# Mutations in a minibinder designed against shikimate kinase

The target is shikimate kinase from Chloroflexota.

Target sequence: MWSGVLATNERNIVLTGFMGTGKTTVGRLVAQQIGWQFVDSDDAIVERAGLSIPEIFTQHGEEVFRQIEREVCRSLAVQQAVVIATGGGMLVDAVNRQIMLDSGFVVCLMATPAAIESRLTGAEATNRPLLQHDWIALFNSRQEAYNMIPHQVDTTDKSPDEVAQEIVNLWRNA

Starting binder: MKEELTQTERDRLFDYFMDNLPPEEIDEFFDDFYEPFGGSSDLSSPEYMELFERMERKVLEFRRKR

The two are predicted to dock like this:
């Protein structure tokens, strides 16, 4: 007799994707629409460490940051009925990605490089050498990992409200 | 010779600020970065650490308004 089978529609909704795709804004809207709590994984990392993200790196380094990130990933994955916005690199890690895929409804937010650039700079991106130099290579390096996520939503020509509605529709029909 | 942030650390800090600052604060971040340091410099320098601390305060201020 199968009583107590977990209701799959109470599993977390997890948003990932490259920077500038609106993960936090869209995630808050999704949570508002369905009446769930919203959590930002970077906030959870800061709370667990007692230090800001830059402080973790400068005081303890990348290895310690990755350990905290993995612990936060596991802690969030066992929750239910939460909308989670993940920091840009969390689900690039294959172990973290699989933890979230096994526990929740994971959606990757996508946008063209041009749309991302426009959202990040608001102005003339060609006068921002750090942005131009670092983010294109980073964008390209992450596409393989993001392509492993079955549900993808293109944000390029959509408002945050439109993206949130699309995610809720996908989640209800999953 | 000063200790430098690794490329992975730089990528993660880049992710963090680009995800957590609104576009108008990102422009200020780059203007402050570009003007004082000539547009290209060692991200582990004390000047970058001061910039990161100032930007982190803006992130925390944003969270408190919500």

All structures and effects on binding described here come from computation, not from experiment.

Trial 1. F29I ranks about level with the starting design, which remains the incumbent. Neither phenylalanine nor isoleucine at this position in the binder's second helix holds a steady contact with the target, which probably explains the tolerance.

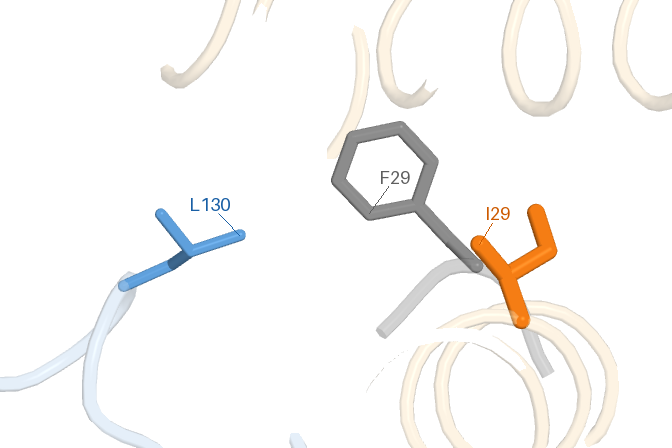
F29I near the target's Leu130, with the old side chain in gray, the new one in orange and target residues in blue. Dashes in these pictures mark polar contacts in a single prediction; the text counts only contacts that most of the models share.

Trial 2. With R12K/D15K, computed binding goes down, and the incumbent stays. In the binder's first helix, Arg12 forms salt bridges with the target's Asp42 and Glu69, while Asp15 pairs with the target's Arg142. The variant has no reliable pose. Lysine may fail to reproduce arginine's branched bonding at 12, or be repelled by Arg142 at 15, but the two effects cannot be separated.

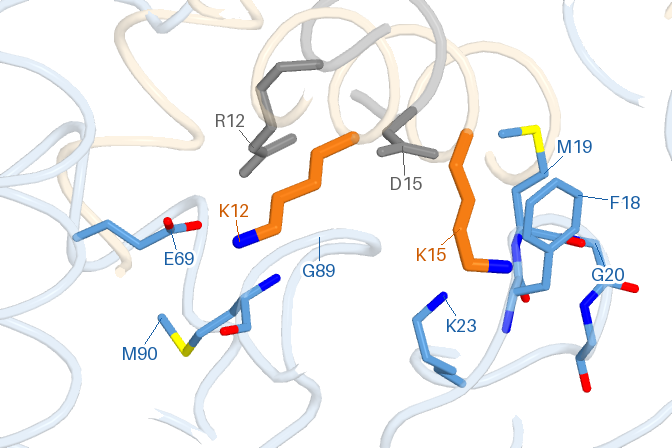
R12K/D15K laid onto the earlier pose, with target residues including Met19, Lys23 and Glu69.

Trial 3. R66S leaves predicted affinity essentially unchanged and is not kept. The binder's terminal Arg66 lies near the target's Arg28, whereas serine makes no lasting contact. Repulsion between the arginines apparently costs little, perhaps because a chain end can move away.

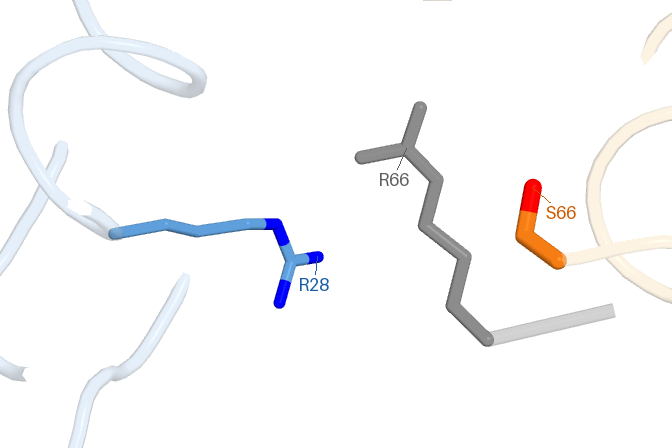
R66S beside the target's Arg28.

Trial 4. T8S strengthens the modelled interaction and gives a new incumbent. Thr8, in the binder's first helix, rests against the target's Glu62, whereas Ser8 hydrogen-bonds to it. Losing the methyl group plausibly frees the hydroxyl to face the carboxylate.

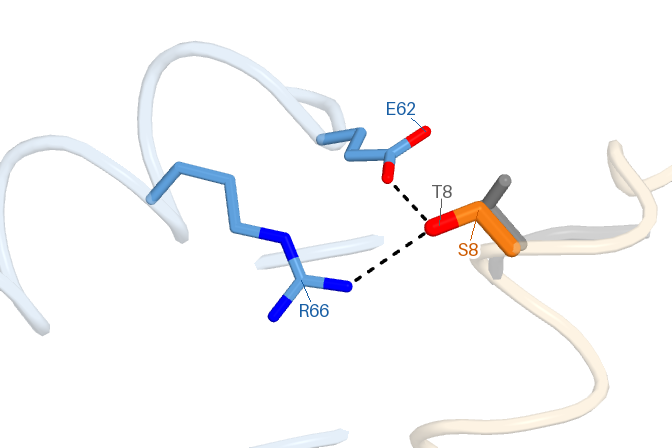
T8S with the target's Glu62 and Arg66.

Trial 5. F14L/D15E/Y16H/F30L ranks better, and all four mutations are carried forward. In the binder's first helix, Leu14 keeps the contact with the target's Met19 and exchanges Trp135 for Leu131. The longer Glu15 preserves the salt bridge to the target's Arg142 and adds packing on Met19 and Leu138. His16 stays on the target's Ile53, trading Asp42 for Pro54. From the second helix, Leu30 and the unchanged Tyr34 now reach the target's Leu131. Better nonpolar packing around that leucine is a reasonable explanation, although no single mutation can be credited.

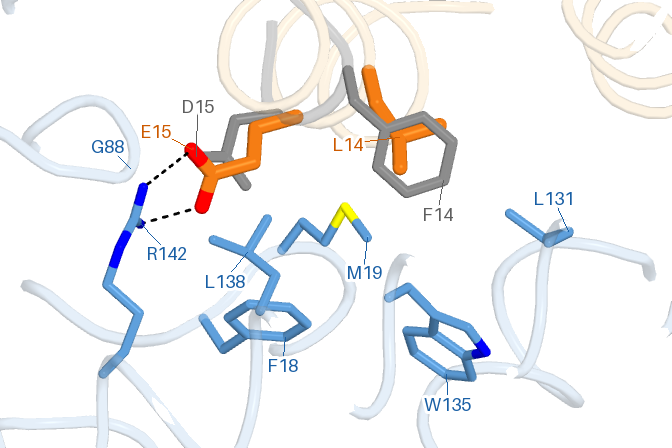
D15E and F14L among target residues including Met19, Leu131, Trp135 and Arg142.

Trial 6. Predicted affinity is far lower for K2E/D11S/D19K/R63M, which is set aside. The binder's Asp19 pairs with the target's Lys23 and hydrogen-bonds to the Gly20 backbone; Lys19 turns instead to the target's Asp40 and Asp42. Met63 gives up the salt bridges of the binder's Arg63 to the target's Asp40 and Asp43. Glu2 loses a contact with the target's Gly61, while Ser11 retains one with Leu138. The pose shifts, and the binder's Glu15 leaves the target's Arg142 for Lys23. The new charge pairs seem a poor substitute for the original arrangement.

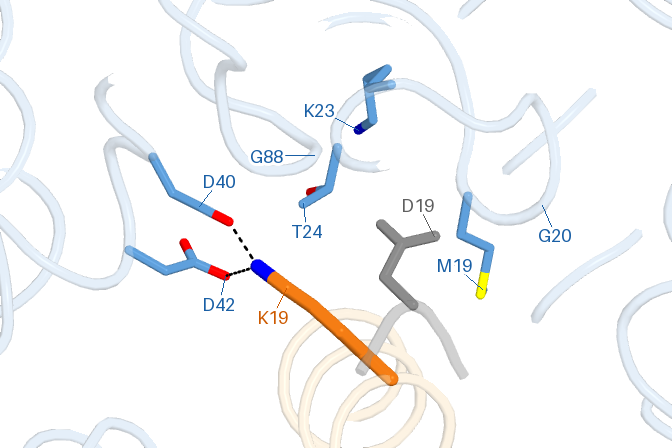
D19K with target residues including Gly20, Lys23, Asp40 and Asp42.

Trial 7. I26M/D27E/L30N/Y34Q makes the modelled interaction much weaker, so the incumbent stands. All four positions lie in the binder's second helix. Met26 loses isoleucine's packing on the target's Leu120, and Glu27 loses aspartate's salt bridge to Arg128. Asn30 keeps the target's Arg128 but not Leu131. Gln34 meets the target's Pro129, where tyrosine covers Leu130 and Leu131 and hydrogen-bonds to Asp134. Polar amides are probably ill suited to this leucine-rich surface, though the lost salt bridge may matter as much.

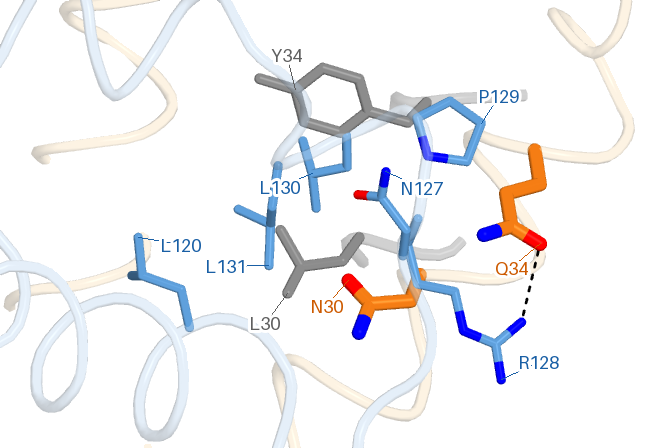
Y34Q and L30N near the target's Arg128, Pro129, Leu130 and Leu131, with the old binder laid onto the new pose.

Trial 8. P46E sends computed binding sharply down and is dropped. Neither residue at this site in the binder's third helix touches the target steadily, so direct contacts do not explain the result. Elsewhere, the binder's Tyr34 loses its hold on the target's Leu131 and Asp134, and the binder's Phe52 leaves the target's Thr58. The rigid proline may help set the binder's shape.

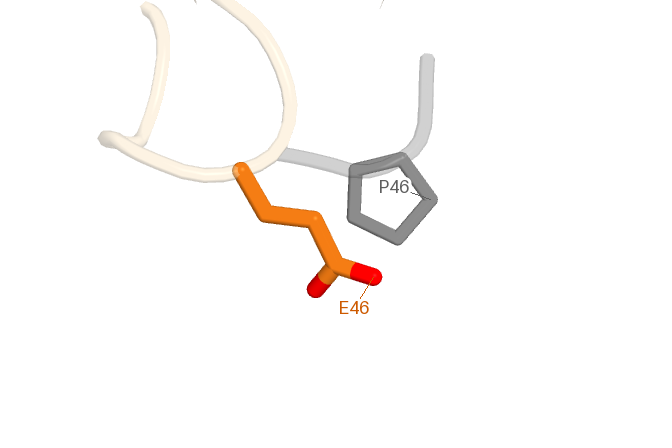
P46E, with the old binder laid onto the new pose and no target residue close enough to draw.

Trial 9. For E3V/E9S, predicted affinity is higher, and the variant becomes the incumbent. Val3, in the binder's opening loop, only grazes the target around Phe57. Glu9 packs on the target's Phe57 and Glu62 and bonds to the Glu62 backbone, but brings negative charges together. Ser9 gives up that bond and the charge while keeping the packing. New hydrogen bonds join the binder's Thr6 to the target's Glu62, and Ser8 to the target's Arg66. Relief of repulsion is a likely contributor, though neither mutation is tested alone.

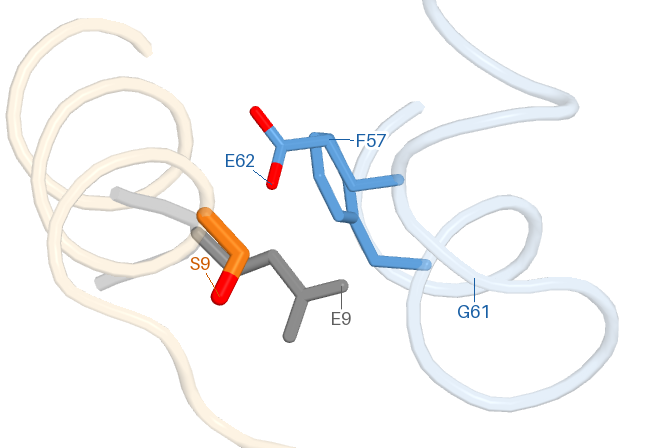
E9S with the target's Phe57, Gly61 and Glu62.

Trial 10. I26V makes no appreciable difference to computed binding and is not adopted. The binder's Ile26 packs on the target's Leu120, which the shorter valine only brushes. This contact appears to contribute little.

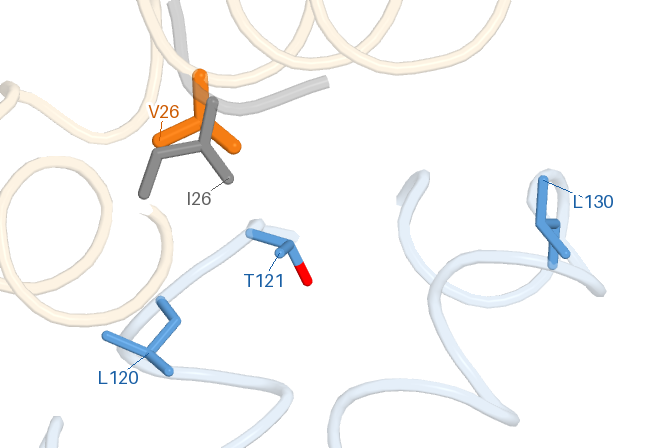
I26V near the target's Leu120, Thr121 and Leu130.

Trial 11. S40K ranks much the same as the incumbent, which is retained. Neither serine nor lysine in this binder loop engages the target steadily, so the added charge presumably faces solvent.

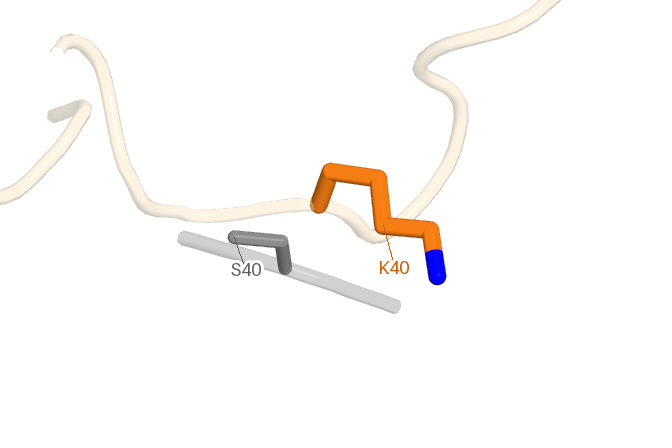
S40K, with no target residue close enough to draw.

Trial 12. E15Q/Y34Q/L43N/E56I ranks far worse and is discarded. No dependable pose emerges, so only the old contacts offer guidance. Glutamine cannot keep the salt bridge from the binder's Glu15 to the target's Arg142, and asparagine is a polar replacement for Leu43, which lies against the target's Phe57. The binder's Glu56 packs on the target's Ser52 and Pro54, while Tyr34 by now scarcely reaches the target's Asp134. The first two changes are plausible causes, but neither is isolated.

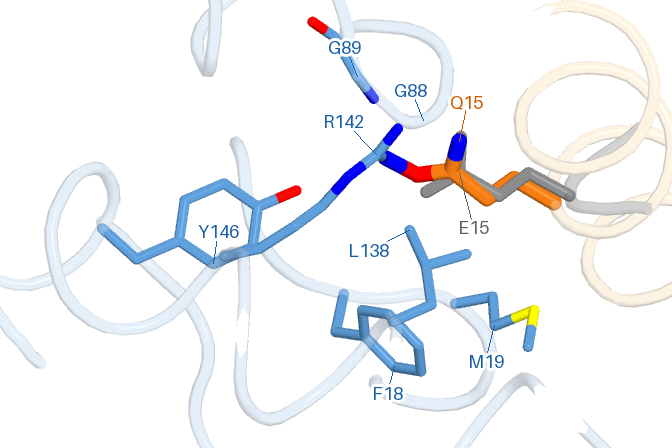
E15Q with target residues including Met19, Gly88, Leu138 and Arg142.

Trial 13. With N20H/S40K/S41T/M49V, computed binding goes up, and the variant takes over as incumbent. The binder's Asn20 has no steady partner, but His20 hydrogen-bonds to the target's Asp40 and packs on Asp40 and Asp42. The binder's His16 also gains a hydrogen bond to that Asp42, and Arg12 a salt bridge to the target's Glu69. Lys40 and Thr41 make no stable contact, and Val49 sits on the target's Thr58 as methionine does. An imidazole donating to a carboxylate makes His20 the likeliest contributor, although only S40K has been tried alone, without effect.

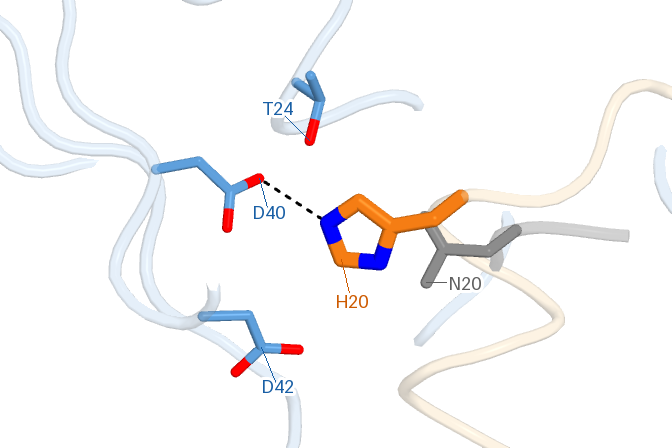
N20H with the target's Thr24, Asp40 and Asp42.

Trial 14. The modelled interaction becomes far weaker with E15K/D27Q/L30R/P36V, and the incumbent holds. The variant cannot be placed with confidence. In the incumbent, Glu15 pairs with the target's Arg142, Asp27 pairs with Arg128, and Leu30 packs on Arg128 and Leu131; the binder's Pro36 has no steady contact. Removing both acids and adding two positive charges probably sets the binder against the target's arginines.

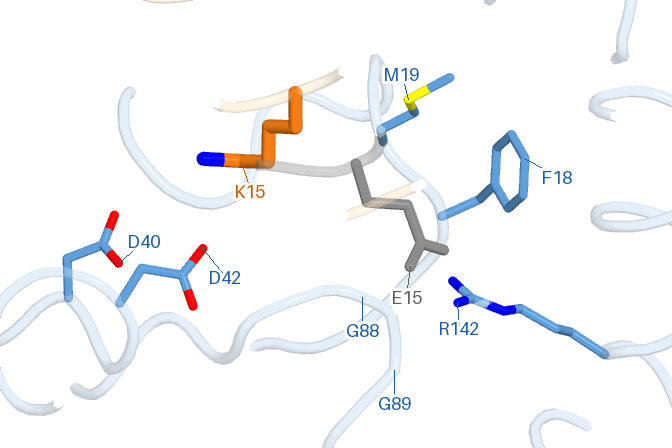
E15K with target residues including Met19, Gly88 and Arg142.

Trial 15. Predicted affinity holds roughly steady with M18I, which is not carried forward. Both side chains pack from the binder's first helix onto the target's Met19 and Leu120, suggesting that this nonpolar patch accepts either shape.

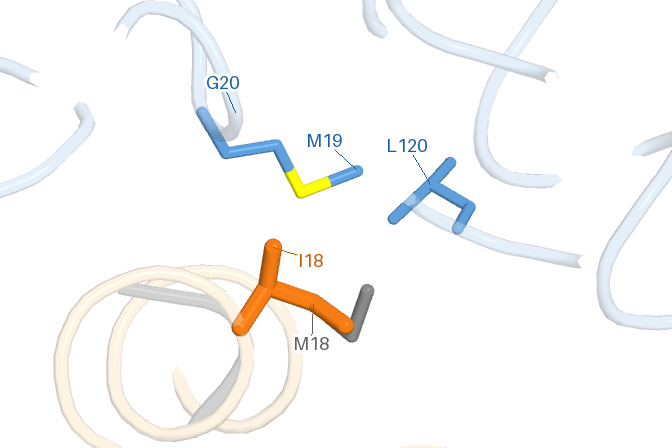
M18I with the target's Met19, Gly20 and Leu120.

Trial 16. F17W/F52Y lowers computed binding greatly and is rejected. Before and after, binder residue 17 packs on the target's Pro54, and residue 52 on Pro54 and Thr58. The binder's Val49 loses the target's Thr58, Ser9 loses Glu62, and Leu13 gains Ile53. These modest changes do not explain so large a fall, though the bulkier, more polar rings may crowd the fit.

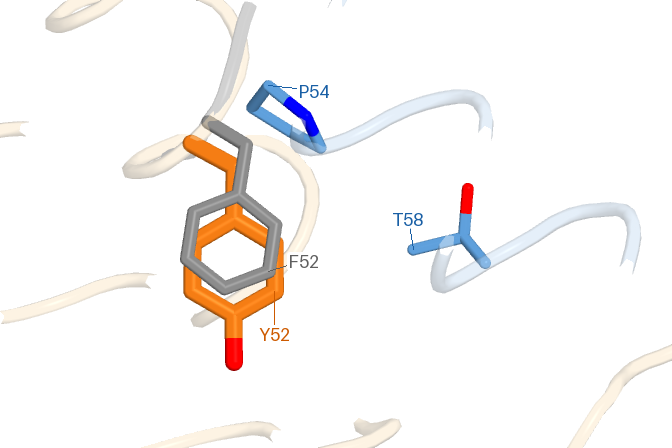
F52Y with the target's Pro54 and Thr58.

The best design overall is that of trial 13, carrying T8S/F14L/D15E/Y16H/F30L/E3V/E9S/N20H/S40K/S41T/M49V. It ranks far better than the start, and its interface is predicted with confidence.

Final binder: MKVELTQSSRDRLLEHFMDHLPPEEIDEFLDDFYEPFGGKTDLSSPEYVELFERMERKVLEFRRKR

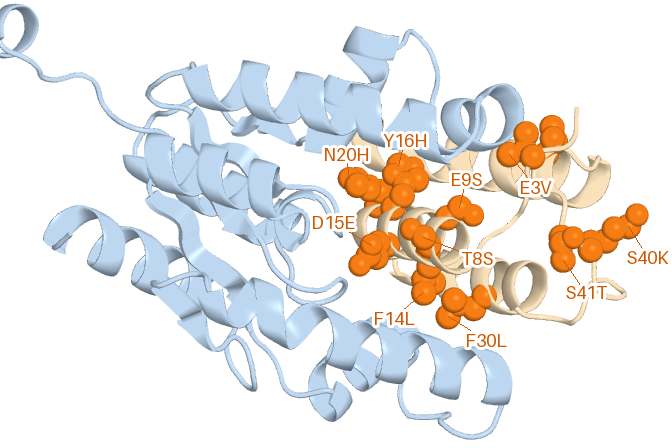
The final complex, with the target in pale blue, the binder in pale orange and side chains that differ from the start as orange spheres.

The predictions favor a binder whose first helix matches the target's charges: Arg12 toward the target's Asp42 and Glu69, an acid at 15 toward Arg142, and Asp19 toward Lys23. They also favor small, neutral hydroxyl side chains at binder positions 8 and 9 beside the target's Glu62, and histidines at 16 and 20 by the target's Asp42 and Asp40. Further salt bridges link the binder's Asp27 and Asp31 to the target's Arg128, and Arg63 to Asp43.

The favored packing places leucines at binder positions 14 and 30, with Tyr34, around the target's Leu131, a nonpolar residue at 18 against Met19, and phenylalanines at 17 and 52 on Pro54. The predictions argue against removing or reversing the paired charges, putting polar residues on the leucine patch, enlarging both phenylalanines, or replacing the binder's Pro46 with glutamate. Apart from serine at 8 and proline at 46, these preferences rest on grouped mutations or modelled contacts, so each is less certain individually.